# Substitutions in a minibinder against a recombinase domain protein

The target is a resolvase/invertase-type recombinase catalytic domain-containing protein from Pseudomonadota.

Target sequence: MAKFDRTFVRFVCYRRVESQKQRLGLFQAFDEARDCDFAPSWALKQIGELSDWFQQHLTVPSQFSRGGWKGRGQPGLSWFKPAAADHIRQMHQLKLALEACGVHVDILTTRDPGHIIWQDEYQVVAEPGARKF

Starting minibinder: SEEIERRIERLLERLRRMLERGQDDEESERVGMELAAEIRRLNRLDRERARRYKKRLRAVLKAAGPDAAHLAAVIMNAVYPLDGISAWEFLPQ

Backbone model:
């Protein structure tokens, strides 16, 4: 039985396209929300501060793919490791600020992020298995 | 930041031309990754200017069409490294 300390976490947003939802990352969703007239100024400030925090406390992965589309892999997905408690806490704050801007945020979990392409102490970049997106 | 923006402009035009001729290989990925890194550097100095370049990059990748969708997804993941899935708009649902 796997322990909770092997649970990986992602935060995602959705954009409705016709009758379907399209998943987005939170920072991409933030960039799109900044053109919204009703976004509260406190939320925009919080999102900016959180962006600065992540730039200082999380390494940018050096690899997101094993190579072009002819490789059998998919583009990698980033997951927080269970050990990234501070990062996950800050992502919860980002979720609150985005929801104040009308952007719905879901939290996804998995015990199997797929084939790990790159990782550090706090995160993995992994190609999903056949059933993961 | 003027020097960073000049590099961004050069890389963006180079990538646009590569994609216009259908180039989807290690070289176009390398150029896209270098461009993403420069945009991230600018973002640390001037978030609003970087946001505008992100929008222009997205437009360039979108214009390249479905044949470059995987490459576009990889580049956008590098532009939004914390999102991991920011590339959904370029990949089949």
């Amino acid at each position: 039985m796997a322990k909770f300390d092997r649970t990986f976490v992602r935060f995602v947003c959705y954009r409705r396209v016709e009758s379907q939802k399209q998943r987005l990352g939170l920072f991409q969703a933030f960039d799109e929300a900044r053109d919204c007239d009703f976004a509260p100024s406190w939320a925009l400030k919080q999102i900016g501060e959180l962006s600065d925090w992540f730039q200082q406390h999380l390494t940018v992965p050096s690899q997101f793919s094993r190579g072009g589309w002819k490789g059998r892999g998919q583009p990698g997905l980033s997951w927080f490791k269970p050990a990234a408690a501070d990062h996950i806490r800050q992502m919860h704050q980002l979720k609150l600020a985005l929801e104040a801007c009308g952007v719905h945020v879901d939290i996804l979990t998995t015990r199997d992020p797929g084939h790990i392409i790159w990782q550090d102490e706090y995160q993995v970049v992994a190609e999903p298995g056949a059933r993961k997106f | 930041s003027e020097e960073i923006e000049r590099r961004i402009e050069r890389l963006l035009e180079r990538l646009r031309r590569m994609l216009e001729r259908g180039q989807d290989d290690e070289e176009s990925e390398r150029v896209g990754m270098e461009l993403a890194a420069e945009i991230r550097r600018l973002n640390r100095l001037d978030r609003e200017r970087a946001r505008r370049y992100k929008k222009r990059l997205r437009a360039v990748l979108k214009a390249a069409g479905p044949d470059a969708a995987h490459l576009a997804a990889v580049i956008m993941n590098a532009v939004y490294p914390l999102d991991g899935i920011s590339a959904w708009e370029f990949l089949p649902q």

All structures and changes in binding described here are predictions, not measurements.

## 1. Ala78, Gly84 and Ser86

With arginine in place of Ala78, aspartate in place of Gly84 and phenylalanine in place of Ser86, the binder ranks worse than the starting design. Originally, Ala78 in helix 4 rests against target Phe64, while in the following loop Gly84 skims target Gly76 to Ser78 and Ser86 meets target Gln28. Larger side chains may crowd these sites, but the mutant cannot be placed reliably and the substitutions cannot be judged separately.

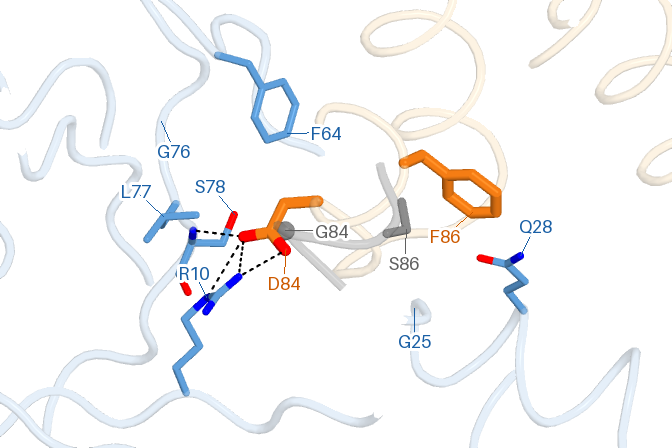
Aspartate in place of Gly84 and phenylalanine in place of Ser86, with old side chains gray, new ones orange and target residues, including Gln28 and Leu77, blue. The close-ups each come from a single predicted structure, whose polar contacts are dashed; the description keeps to bonds found in a majority of the models.

## 2. Arg44, Lys54 and Glu89

Aspartate in place of Arg44, methionine in place of Lys54 and lysine in place of Glu89 together rank far worse. In the starting design, Lys54 of helix 3 forms a salt bridge with target Asp31, loop residue Glu89 hydrogen-bonds to target Gln28, and Arg44 of helix 2 grazes target Gln55. Each substitution removes or reverses a charge, and no dependable binding arrangement emerges to show which matters most.

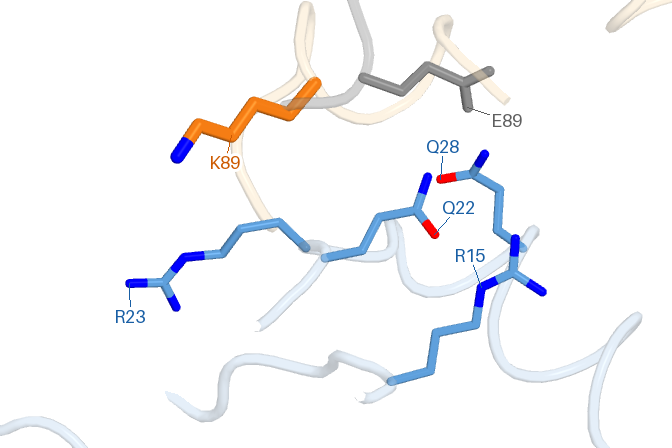
Lysine in place of Glu89, with target Arg15, Arg23 and Gln28.

## 3. Trp88

Arginine in place of Trp88 makes the modelled interaction far stronger, and this mutant becomes the best design so far. The loop tryptophan lies against target Phe133, whereas arginine only brushes target Gln74. Elsewhere, binder Arg47 gains contacts with target Phe30 and Gly48, and binder His70 with target Gln74, while binder Ala78 and Ile85 lose some packing. The benefit may be indirect, with removal of the bulky ring letting the binder settle differently.

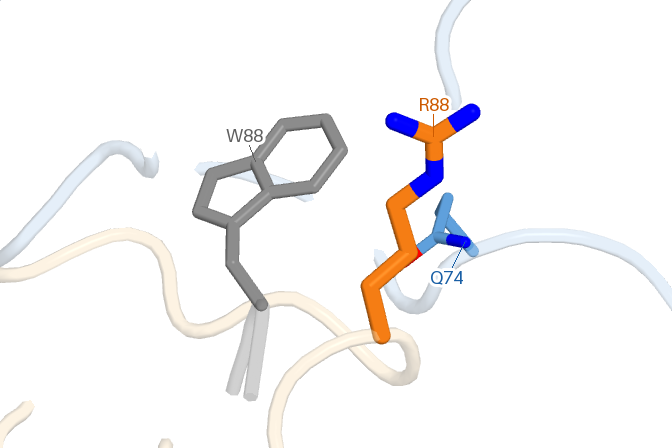
Arginine in place of Trp88 near target Gln74, with the old binder overlaid on the new pose.

## 4. Arg88

Lysine in place of Arg88 leaves the ranking about the same, so arginine stays. Lysine also sits at the fringe of the interface, just reaching target Gln22 and Gln74. Either flexible, positively charged side chain seems to serve, suggesting that the earlier gain needs nothing unique to arginine.

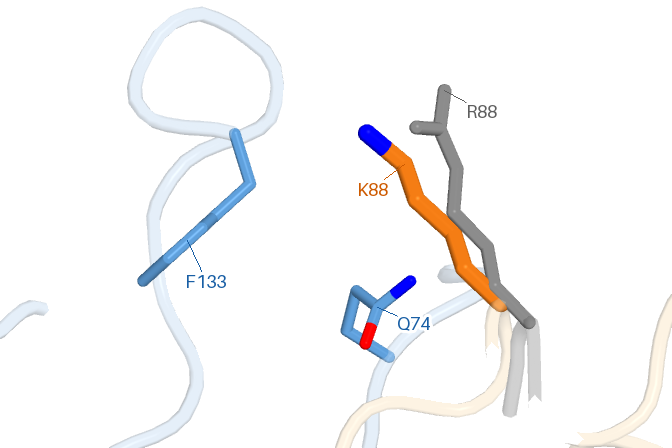
Lysine in place of Arg88, with target Gln74 and Phe133.

## 5. Arg47

Tyrosine in place of Arg47 is computed to be roughly neutral and is not kept. From helix 3, arginine pairs with target Asp52 and bonds to the backbone of target Gly48, but lies near the like charge of target Arg34. Tyrosine instead packs against target Phe30, Asp31 and Arg34 and hydrogen-bonds to that aspartate. The new contacts and reduced repulsion plausibly offset the lost salt bridge.

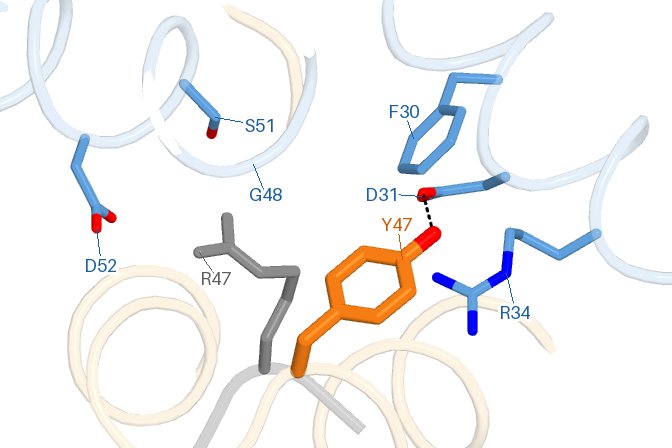
Tyrosine in place of Arg47, with target Phe30, Asp31, Arg34 and Asp52.

## 6. Leu82

The modelled interaction gets weaker with methionine in place of Leu82. This loop leucine nestles among target Phe27, Phe54, Leu58 and Phe80. Methionine keeps the last two but leaves the others for target Ser78, Trp79 and Gln123, and binder Pro81 loses its backbone hydrogen bond to target Ser78. Both side chains are hydrophobic, so the pocket appears to prefer leucine's compact, branched shape.

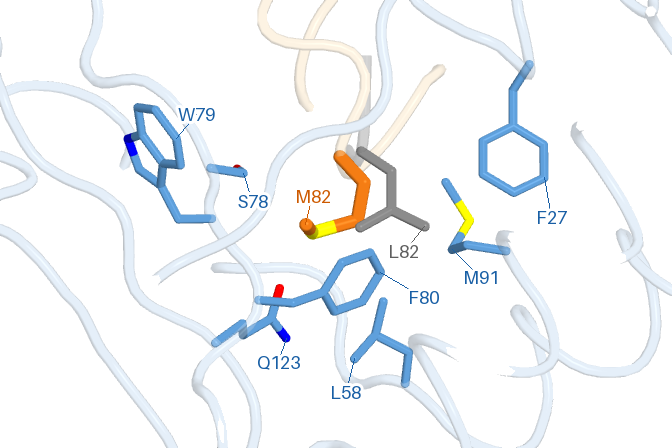
Methionine in place of Leu82, with target Phe27, Leu58, Trp79 and Phe80.

## 7. Asp83, Gly84 and Ala87

A loop mutant with threonine in place of Asp83, leucine in place of Gly84 and glutamine in place of Ala87 ranks far worse. Asp83 hydrogen-bonds to the target backbone from Leu26 to Gln28, a role well suited to a carboxylate, while threonine engages only target Gly25. Leucine adds packing against target Leu77, but binder position 87 loses its backbone bond to target Gln74. The lost hydrogen bonds are a likely cost, though no substitution is isolated.

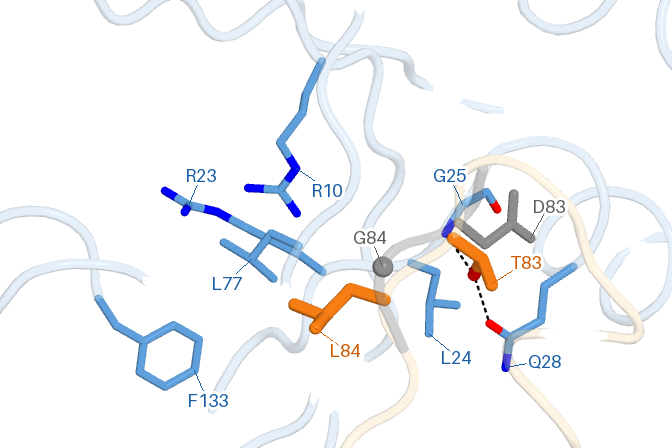
Threonine in place of Asp83 and leucine in place of Gly84, with target Gly25, Gln28 and Leu77.

## 8. Lys54

Leucine in place of Lys54 is computed to be highly unfavorable. A nonpolar side chain cannot replace the salt bridge to target Asp31, and the mutant finds no convincing position on the target. This suggests that the charge pair is an anchor, whose loss may also account for mutant 2.

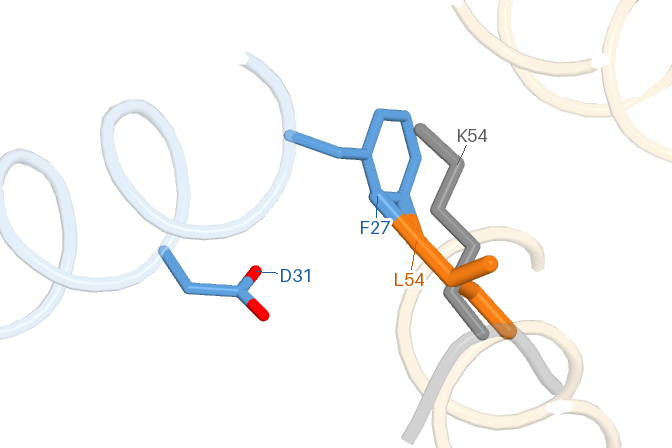
Leucine in place of Lys54, with target Phe27 and Asp31.

## 9. Tyr80

With arginine in place of Tyr80, the design ranks far worse. Just past helix 4, the tyrosine lays its ring against target Phe27, Gln28 and Asp31 and hydrogen-bonds to the aspartate. Arginine could in principle pair with that acid, yet the predicted complex becomes uncertain. Complementary charge is apparently no replacement for the ring and its hydroxyl.

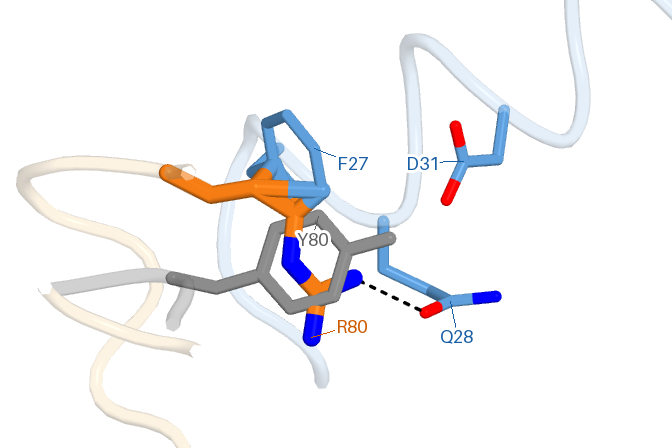
Arginine in place of Tyr80, with target Phe27, Gln28 and Asp31.

## 10. Ile85

Valine in place of Ile85 ranks better and joins Arg88 in the best design so far. Isoleucine presses against target Gln28, while the shorter valine only grazes target Gln28 and Pro75. Meanwhile, binder Arg58 gains a hydrogen bond to target Gln28, and binder His70 bonds to target Ser65 and meets target Arg72. Trimming this loop side chain may let other parts of the binder fit more closely.

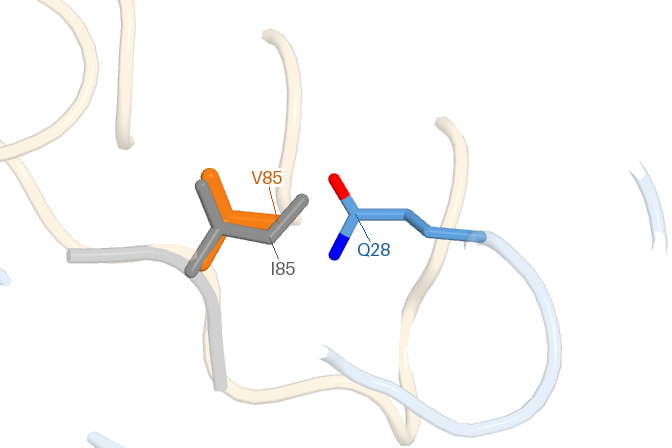
Valine in place of Ile85, beside target Gln28.

## 11. Asp25, Lys54 and Asn77

Combining methionine in place of Asp25, asparagine in place of Lys54 and phenylalanine in place of Asn77 makes the modelled interaction far weaker. Binder positions 25, in a loop, and 77, in helix 4, still meet target Trp69 and Phe64 respectively. The short, neutral Asn54 scarcely reaches target Asp31, however, and the binder shifts on the target. The missing salt bridge is the likeliest cause given mutant 8, though the other substitutions may contribute.

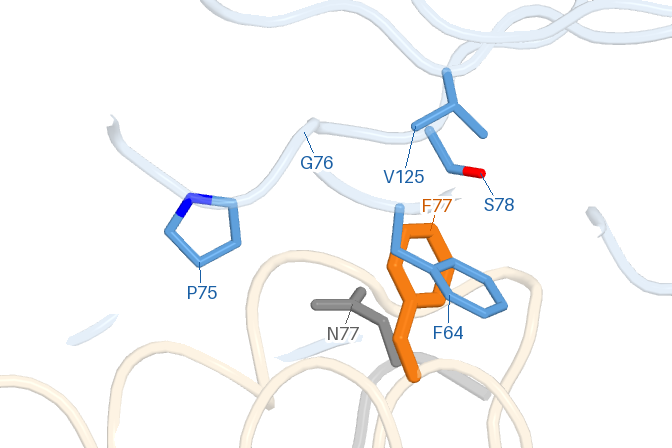
Phenylalanine in place of Asn77, with target Phe64, Pro75 and Gly76.

## 12. Arg51, Asn77 and Val85

Lysine in place of Arg51, aspartate in place of Asn77 and isoleucine in place of Val85 are together computed to be highly unfavorable. In helix 3, lysine keeps the salt bridge to target Asp35 but loses packing against target Arg34. Aspartate puts a charge against the nonpolar target Phe64, and isoleucine turns toward target Arg23 to Gly25. Binder Arg58 and Asp83 both lose hydrogen bonds to target Gln28. Undoing the valine probably explains part of the drop, with the rest unassigned.

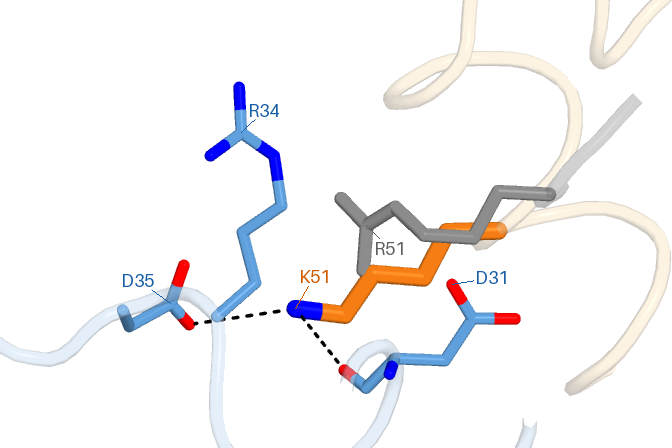
Lysine in place of Arg51, with target Asp31, Arg34 and Asp35.

## 13. Glu26, Tyr80 and Ala87

The mutant carrying leucine in place of Glu26, valine in place of Tyr80 and asparagine in place of Ala87 ranks far worse. Beforehand, Glu26 of helix 2 touches target Trp69 and the Ala87 backbone bonds to target Gln74; afterward, the complex is too uncertain to read. Valine offers neither tyrosine's ring nor its hydroxyl for target Asp31, making it a reasonable suspect in light of mutant 9.

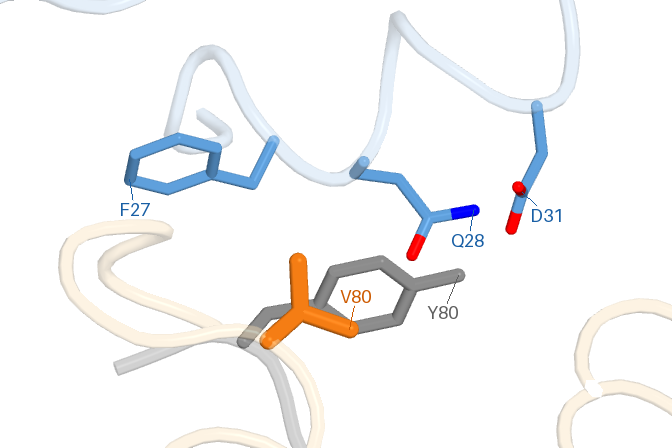
Valine in place of Tyr80, with target Phe27, Gln28 and Asp31.

## 14. Gly84

Serine in place of Gly84 greatly weakens the modelled interaction. Glycine hardly contacts target Arg10 and Leu77, whereas serine bonds to the former, packs against the latter and bonds to the backbone of target Ser78. Yet binder Arg58 and Asp83 lose hydrogen bonds to target Gln28, as does binder His70 to target Ser65. Even a small side chain may distort a loop that relies on glycine's backbone freedom.

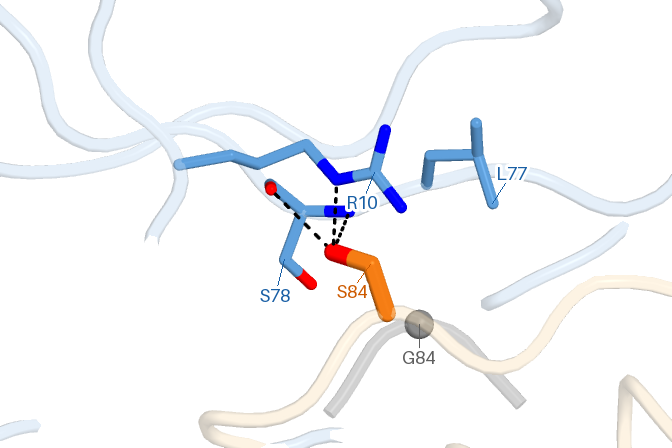
Serine in place of Gly84, with target Arg10, Leu77 and Ser78.

## 15. Asp24, Glu26 and Arg47

Glutamate in place of Asp24, arginine in place of Glu26 and threonine in place of Arg47 are together computed to be favorable, and all enter the best design so far. Where loop residue Asp24 only skims target Trp69, the longer glutamate forms a salt bridge with target Lys70. Binder position 26 eases off target Trp69 as binder Glu29 moves against it, and binder Pro66 and Asp67 engage target Arg72 and Gly71.

Threonine gives up the salt bridge to target Asp52 but turns a like-charge encounter with target Arg34 into a hydrogen bond. Either region could supply the gain, so the credit belongs to the set.

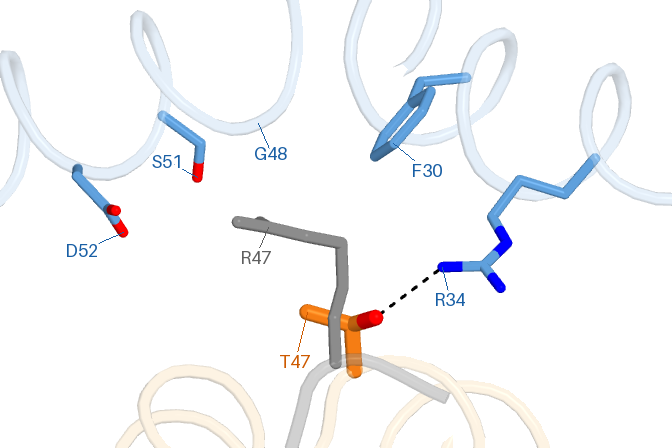
Threonine in place of Arg47, with target Phe30, Arg34 and Asp52.

## 16. Gly84

With tyrosine in place of Gly84, the mutant ranks far worse. The ring lies against target Leu77, which glycine only brushes, but binder Glu24, Pro66 and Asp67 lose contacts along target Lys70 to Arg72. As with serine, a local gain accompanies losses elsewhere, suggesting that a side chain here disturbs how the binder sits.

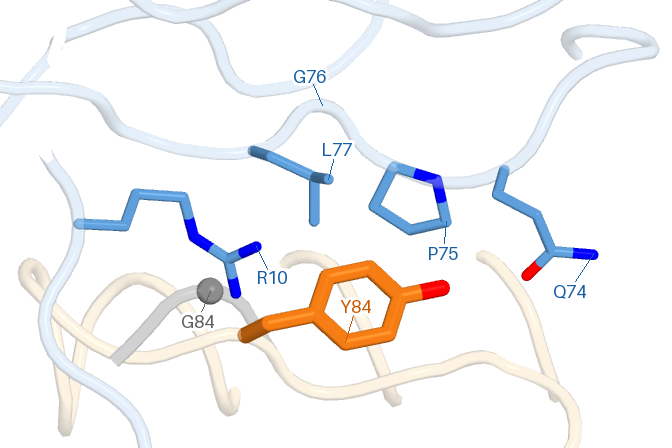
Tyrosine in place of Gly84, with target Arg10, Pro75 and Leu77.

## 17. Met33

Phenylalanine in place of Met33 leaves the modelled interaction essentially unchanged, so methionine stays. From helix 2, the ring packs against target Ser62 and Phe64, which methionine scarcely reaches, and binder Glu24 and Arg26 gain contact with target Trp69. The contacts do not explain why this extra packing brings no benefit.

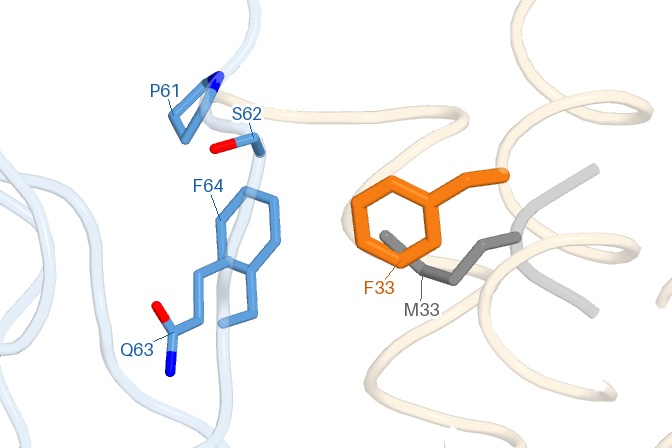
Phenylalanine in place of Met33, with target Pro61 to Phe64.

## The resulting design

Mutant 15 is the best overall and ranks far better than the start. It carries the new residues Glu24, Arg26, Thr47, Val85 and Arg88, and its interface is predicted with confidence.

Final sequence: SEEIERRIERLLERLRRMLERGQEDRESERVGMELAAEIRRLNRLDTERARRYKKRLRAVLKAAGPDAAHLAAVIMNAVYPLDGVSAREFLPQ

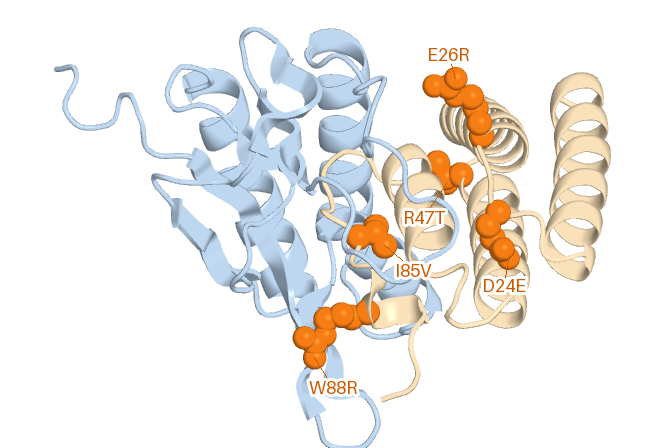
The whole final complex, with the target pale blue, the binder pale orange and side chains that differ from the start as orange spheres.

## What this target wants from a binder

The predictions favor a closely fitted loop after helix 4. Tyrosine at binder position 80 covers target Phe27 and bonds to target Asp31, and leucine at 82 fills the pocket of target Phe27, Phe54, Leu58 and Phe80. Aspartate at 83 holds the target backbone from Leu26 to Gln28, although it is never changed alone. Further along the binder, the preferences are glycine at 84, valine over isoleucine at 85, and arginine or lysine over tryptophan at 88.

On helix 3, the predictions favor positive charge facing the target's acids, above all binder Lys54 against target Asp31, with binder Arg51 and Lys55 pairing with target Asp35. Binder position 47 tolerates varied side chains, and threonine there is favored as a set with binder Glu24 and Arg26. Binder Pro66, Asp67 and His70 hold the target loop from Ser65 to Pro75, but their side-chain needs are untested.

The changes predicted to be costly are removing the charge at binder position 54, replacing the tyrosine at 80, using methionine at 82 and adding a side chain at 84. Extra local contact is a poor guide here, since both single substitutions that improve the ranking leave that side chain touching the target less.